Scientist: The target is a phage gp6-like head-tail connector protein from Sphingomonas, possibly a single domain of it: MPTLTLELVKAFLRYDADNEDQDDTLNLALQAGVQWVEQYTGRTIAGADPETVPAPLLHGVLLYAGAFDRLRDGEAATSLAPAMVVCDPYRRTLV

The starting minibinder is: SMLKILEGLLADAQSAHAKMTRKHKAAVKAGSSKREIQDALDLVHDNQGYIDTFKELIAEEKAQ

Co-folded model of the target and the binder:
Amino acid sequence: MPTLTLELVKAFLRYDADNEDQDDTLNLALQAGVQWVEQYTGRTIAGADPETVPAPLLHGVLLYAGAFDRLRDGEAATSLAPAMVVCDPYRRTLV
Amino acid sequence: SMLKILEGLLADAQSAHAKMTRKHKAAVKAGSSKREIQDALDLVHDNQGYIDTFKELIAEEKAQ
């Protein structure tokens, strides 16, 4: 995911754009979100231009990244139901 | 552009909010379990928060 996606993650989680203290951590959360969405939906979005990624999938990436970031801050287990709601229409049907 | 991405995310959050609102109302009407009704309501509130967040980010983007 390009630099625009990191900027989007920071905005969504309400980090200041010029605060780079958490960039490595946020990139890890972003990568986790991308992997989760690909596994959950069966679709490939890694390396895609974020303007070309369907918005529901991009939203799922943001929601998972936020859950991942909160867990590393010591918060209780965070539900993935919101990410599943937005991604469900994009799940591939194997049958 | 960031603005185009944010507008798409807002539309998605609005769609998800409408879907979960219908599911919550259906669960109440069907007399589903308290847990099932509360879970659906929590998702309605979650998606309202996402709508509010994306609207705020859009406004901030337009102000730059």

Colleague: Every structure and outcome here comes from computer prediction, with nothing measured in a lab.

Scientist: What happens when the binder takes S1L, I5L and Y50K?

Colleague: That mutant is a much poorer predicted binder than its parent, the starting design, and has no reliable placement on the target. In the parent, S1 hydrogen-bonds through backbone to target E51, I5 sits among target L4, L8, P50 and E51, and Y50 on helix 2 covers target H59, L63 and P82. Lysine may suit that largely nonpolar patch badly, but any of the mutations could be responsible.

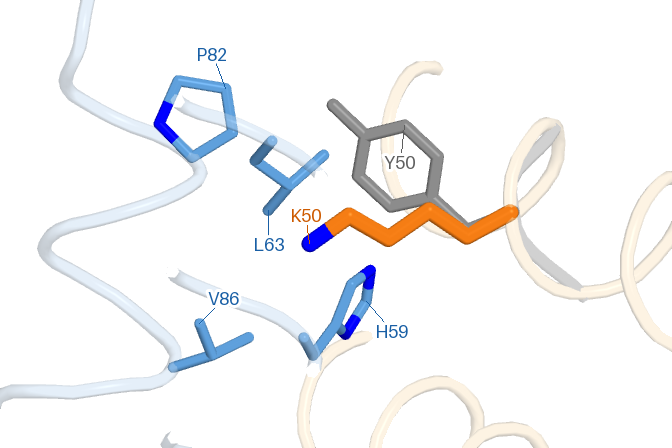
Y50K laid onto the parent's pose near H59, L63, P82 and V86, with the old side chain gray, the new one orange and target residues blue. Throughout, dashed lines are the polar contacts of just the one model drawn; the text counts only contacts that most of the models share.

Scientist: What about A27L, on helix 1?

Colleague: It is about as good a predicted binder, and the parent stays. Neither side chain keeps contact with the target, so the extra bulk apparently has nothing to work on.

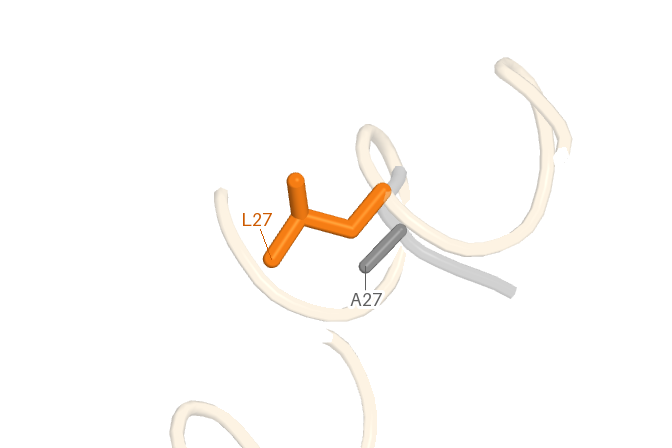
A27L, with no target residue close enough to draw.

Scientist: And N47F, on helix 2?

Colleague: This gives a much better predicted binder, which becomes the parent. The asparagine has no lasting contact, whereas phenylalanine reaches target H59, P82, V85 and V86. Its ring probably buries nonpolar surface that the small polar amide leaves uncovered.

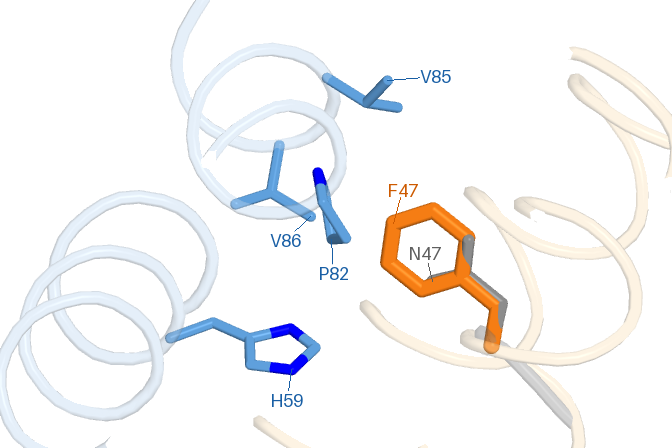
N47F with target H59, P82, V85 and V86.

Scientist: How does I5V with D46S and F47L fare?

Colleague: It is a far poorer predicted binder, and its position on the target is uncertain. All these side chains shrink: I5 by target L4 and L8, D46 against target P82, and F47 over target P82, V85 and V86. Reduced coverage is a plausible cause, though the blame can't be divided.

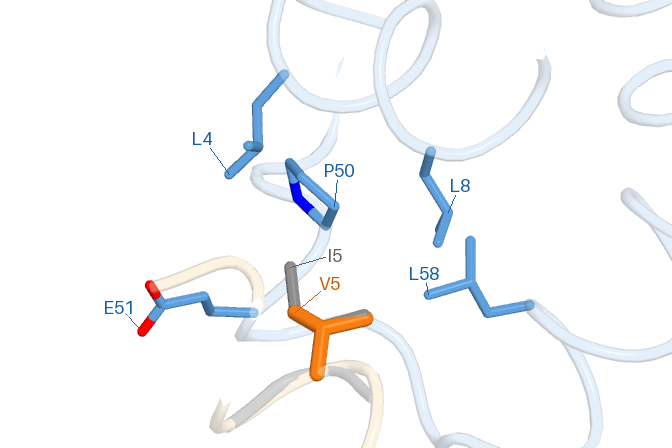
I5V laid onto the parent's pose near target L4, L8, P50, E51 and L58.

Scientist: Suppose we combine K4L, A13K and F54W.

Colleague: The result is a much poorer predicted binder, with no trustworthy docking. In the parent, K4 only grazes target E51 and A13 grazes target H59, while F54 nestles against target F12, H59 and L62. Tryptophan or the lysine at 13 might crowd the region around H59, but neither is tested alone.

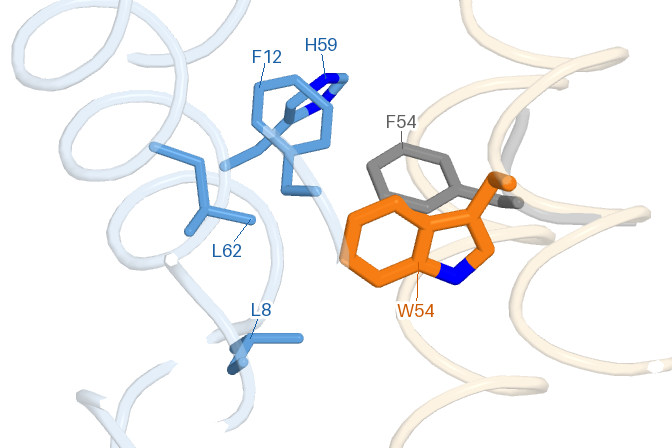
F54W laid onto the parent's pose near target L8, F12, H59 and L62.

Scientist: What do D12S, F47N and Y50D do together?

Colleague: They make a poorer predicted binder. Serine keeps the aspartate's contacts with target A55 and P56 but drops its hydrogen bond to target H59. N47 merely brushes H59, and binder D46 loses target P82. D50 touches target F12 and hydrogen-bonds to H59, giving up target L63 and P82. Since N47F helps so much alone, reversing it probably contributes.

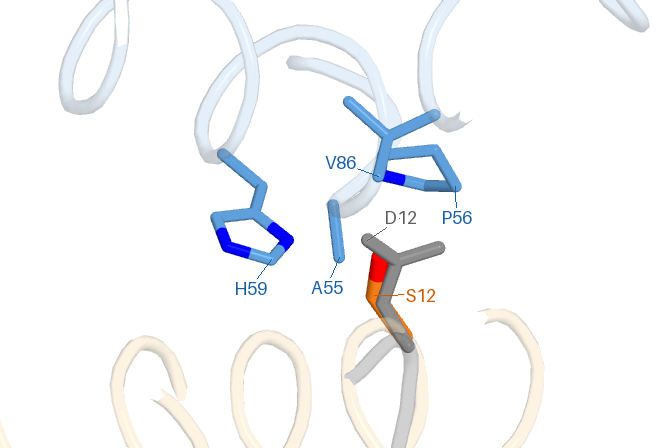
D12S with target A55, P56, H59 and V86.

Scientist: What does A16K do by itself?

Colleague: It yields a far poorer predicted binder that can't be placed with confidence. The alanine, on helix 1, lightly touches target V85 and V86. A long, charged side chain may be hard to accommodate there in this parent, though the contacts don't show why.

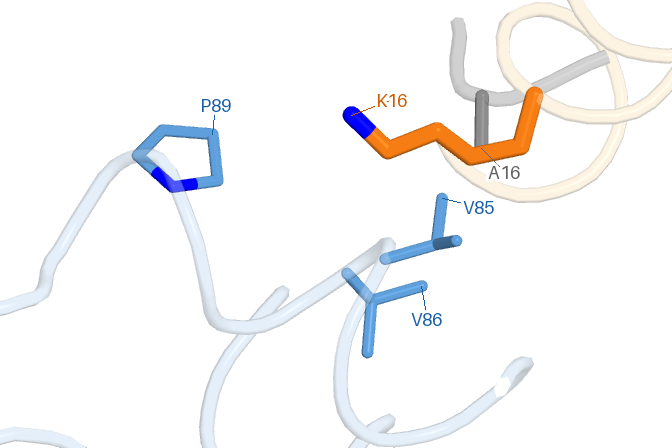
A16K with target V85, V86 and P89.

Scientist: And K4R?

Colleague: The mutant is neither a better nor a poorer predicted binder to speak of, so the parent remains. Lysine skims target E51, and arginine holds no regular contact. The positive charge is preserved, and that faint contact seems to count for little.

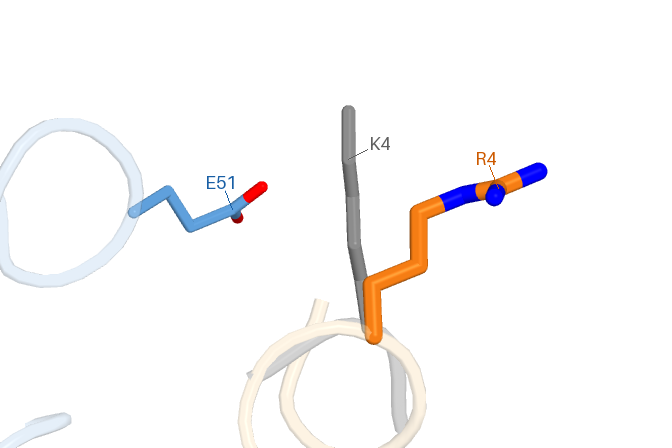
K4R with target E51.

Scientist: Where do M20G, L57E and E60F lead?

Colleague: To a much poorer predicted binder. Glycine gives up the methionine's contact with target V85 and may loosen helix 1. E57 still touches target A11, but F60 loses the salt bridge to target R14 and gains nothing. Binder E61 also ends up near target E7, a like charge, and binder F54 loses target L62. Lost packing and less favorable charge pairing could both contribute.

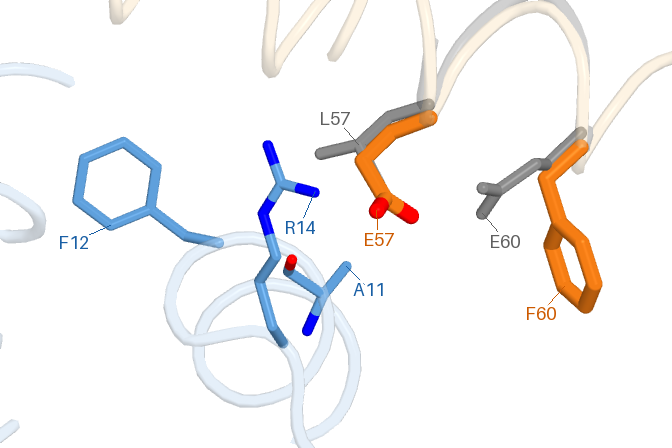
L57E and E60F with target A11, F12 and R14.

Scientist: How about L6K, K19E and E60M?

Colleague: That one is a poorer predicted binder. K6 rests against target L8, which the leucine only brushes, but E19 loses the lysine's faint contact with target V85, and binder D12 leaves target A55. Methionine at 60 cannot form the salt bridge with target R14. That loss recurs from the previous mutant, which suggests it matters without isolating it.

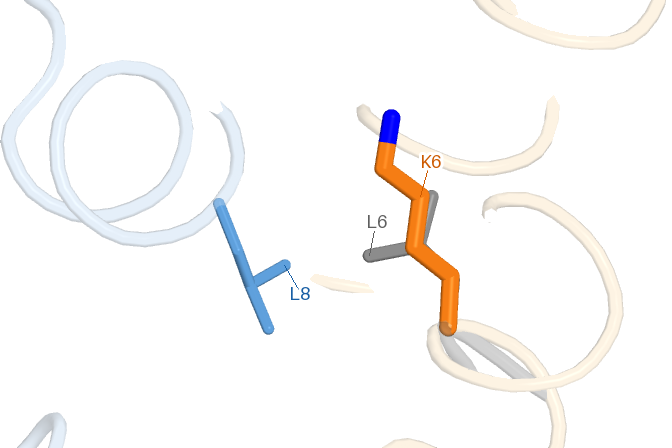
L6K with target L8.

Scientist: What comes of F54L alone?

Colleague: A far poorer predicted binder. Phenylalanine spans target F12, H59 and L62, while leucine keeps only F12, and binder F47 loses H59 too. Being hydrophobic seems insufficient here; the site probably needs the reach and flat face of a ring.

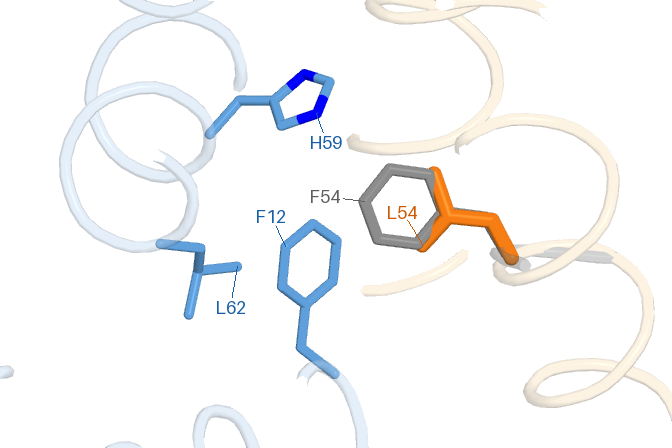
F54L with target F12, H59 and L62.

Scientist: Take K4N, I5W and A13L next.

Colleague: Together they give a much poorer predicted binder, with no dependable binding position. K4 and A13 are marginal contacts in the parent, whereas I5 fits among target L4, L8, P50 and E51. Tryptophan could be too bulky for that spot, although its effect can't be separated from the others.

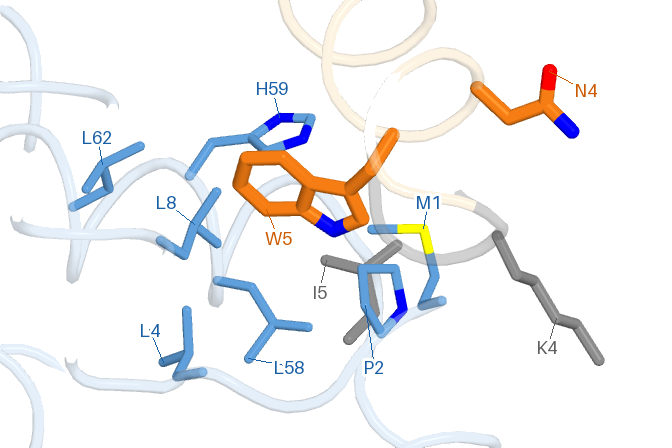
I5W and K4N with target residues including L4, L8, L58 and L62.

Scientist: What if the mutations are A16G, F54Y and L57Q?

Colleague: Then it is a poorer predicted binder. Glycine loses the light contact with target V85 and V86. Y54 keeps target F12 and H59 and hydrogen-bonds to H59, but loses target L62. Q57 stays against target A11 and hydrogen-bonds to its backbone. Elsewhere, binder D12 trades target A55 for V86, and binder F47 loses H59. The new hydrogen bonds may not repay the cost of shielding polar groups from water. Still, the drop is smaller than with F54L, consistent with a preference for a ring.

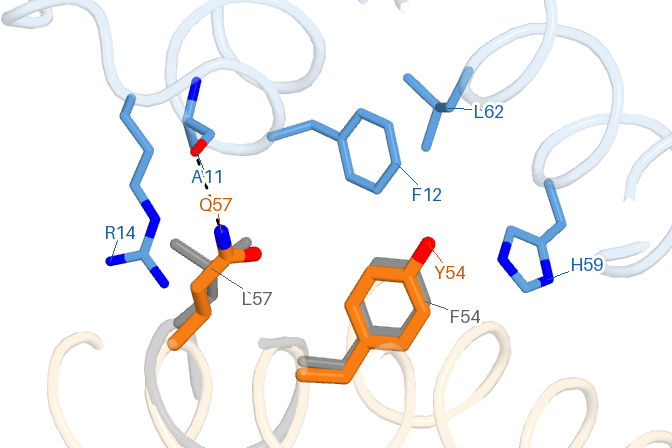
F54Y and L57Q with target A11, F12, R14, H59 and L62.

Scientist: And S1H with D12I and F54V?

Colleague: This mutant is a far poorer predicted binder, and no convincing complex emerges. Isoleucine cannot repeat the aspartate's hydrogen bond to target H59, and the effect on S1's bond to target E51 is unknown. Valine at 54 is a likely contributor, being smaller still than the leucine that costs so much there.

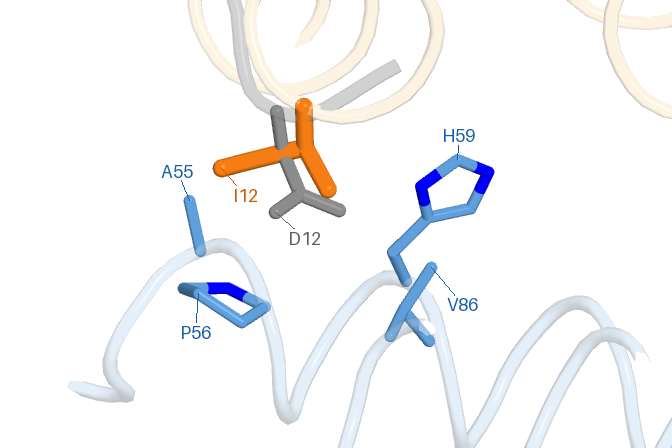
D12I with target A55, P56, H59 and V86.

Scientist: How do S1N, L9V and A13Y turn out?

Colleague: They produce a much poorer predicted binder whose placement is unresolved. The parent's L9, on helix 1, lies among target L8, L58, H59 and L62. Valine is shorter and less suited to a helix, so it may underfill that site, while tyrosine at 13 might crowd H59. The change at the binder's tip can't be excluded either.

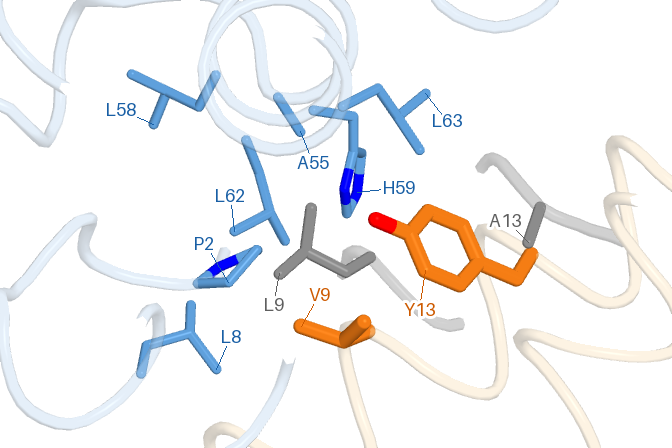
L9V and A13Y with target residues including L8, A55, L58, H59 and L62.

Scientist: What about D12S, A16K and S32A?

Colleague: That is a better predicted binder, and it becomes the parent. S12 keeps target P56 but loses target A55 and the hydrogen bond to target H59. K16 lies against target V85 and V86, presumably using its hydrocarbon stem. Position 32, in a loop, stays clear of the target. Meanwhile, binder L9 gains A55 and binder F54 loses target L62.

Scientist: How does that square with A16K alone?

Colleague: Its effect depends on its companions. Position 12 is one helical turn away, so the smaller, neutral serine may let the lysine settle differently. That is an inference, and S32A could play a part too.

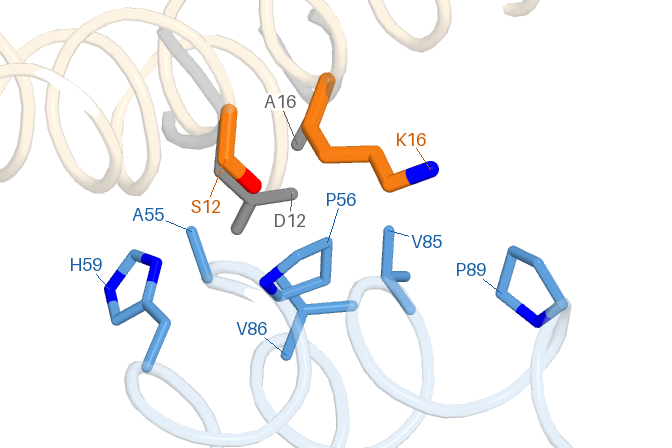
D12S and A16K with target A55, P56, H59, V85, V86 and P89.

Scientist: What happens with L43R, F47Y and T53K?

Colleague: We get a far poorer predicted binder, without a credible docked arrangement. In the parent, L43 covers target A81, P82 and V85, F47 covers target P82, V85 and V86, and T53 just grazes target F12. Adding a charge and a hydroxyl over that nonpolar patch is probably unfavorable, though no mutation is singled out.

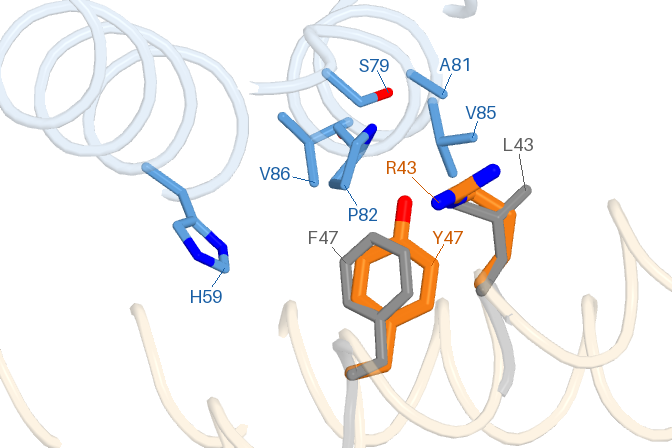
F47Y and L43R laid onto the parent's pose near target residues including A81, P82, V85 and V86.

Scientist: And I5A on its own?

Colleague: It makes a much poorer predicted binder that can't be positioned reliably. Isoleucine fills the space by target L4, P50 and E51, and a methyl group probably leaves a gap. As the only change, it shows that the prediction depends heavily on this side chain.

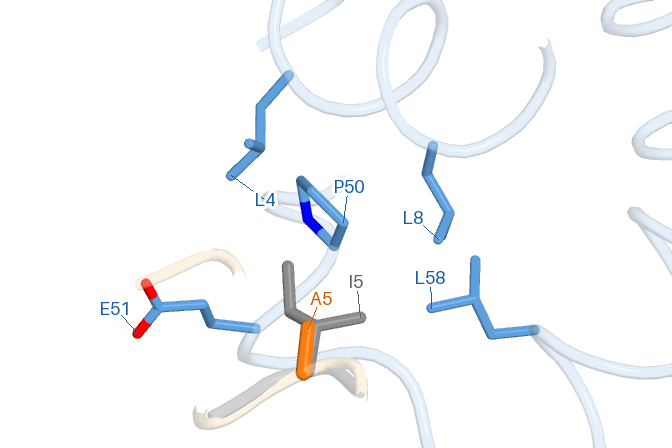
I5A laid onto the parent's pose near target L4, L8, P50, E51 and L58.

Scientist: What of M2E, I5D and E56M?

Colleague: The mutant is a far poorer predicted binder, again with no settled placement. The parent's M2 lies along target L4, E7 and L8, and its E56 forms a salt bridge with target R14. The mutations remove that pairing and introduce acids where the parent faces target leucines, E7 and E51. Losing I5 might be enough, given I5A, but repulsion could add to it.

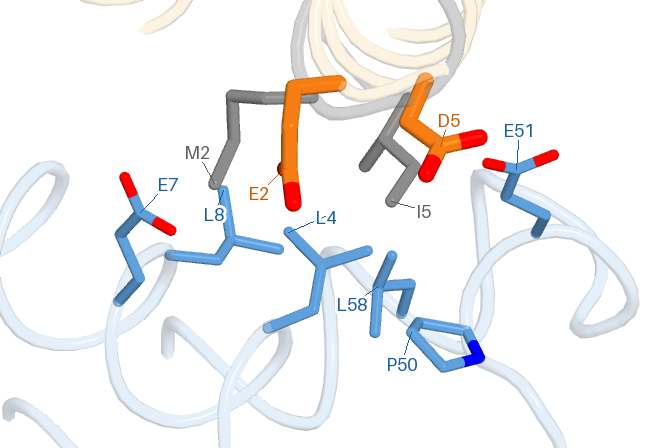
I5D and M2E laid onto the parent's pose near target residues including L4, E7, L8 and E51.

Scientist: Which design is best overall?

Colleague: The one carrying N47F, D12S, A16K and S32A. It is a much better predicted binder than the start, and its interface is modelled with confidence: SMLKILEGLLASAQSKHAKMTRKHKAAVKAGASKREIQDALDLVHDFQGYIDTFKELIAEEKAQ

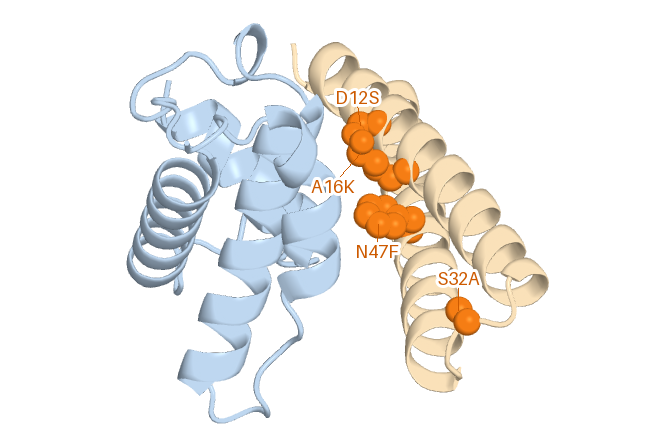
The final complex, with the target pale blue, the binder pale orange and side chains that differ from the start as orange spheres.

Scientist: So what does this target want from a binder?

Colleague: The predictions favor nonpolar side chains of the right shape on both helices. The clearest evidence is for isoleucine at binder position 5, by target L4 and P50; phenylalanine at 47, over target P82, V85 and V86; and phenylalanine at 54, against target F12 and H59. Binder M2, L9, M20, L43, Y50 and L57 extend that surface, and E56 and E60 pair with target R14, but these are tested only in combinations. Lysine at 16 is favored alongside S12 and A32, and disfavored when introduced alone.

The predictions argue against shrinking I5 or F54 and, less directly, against adding charges at 2, 5, 43 or 50, removing the acids facing R14, or trading nonpolar packing for hydrogen bonds. Changes at the fringe or away from the target, like K4R and A27L, make little predicted difference.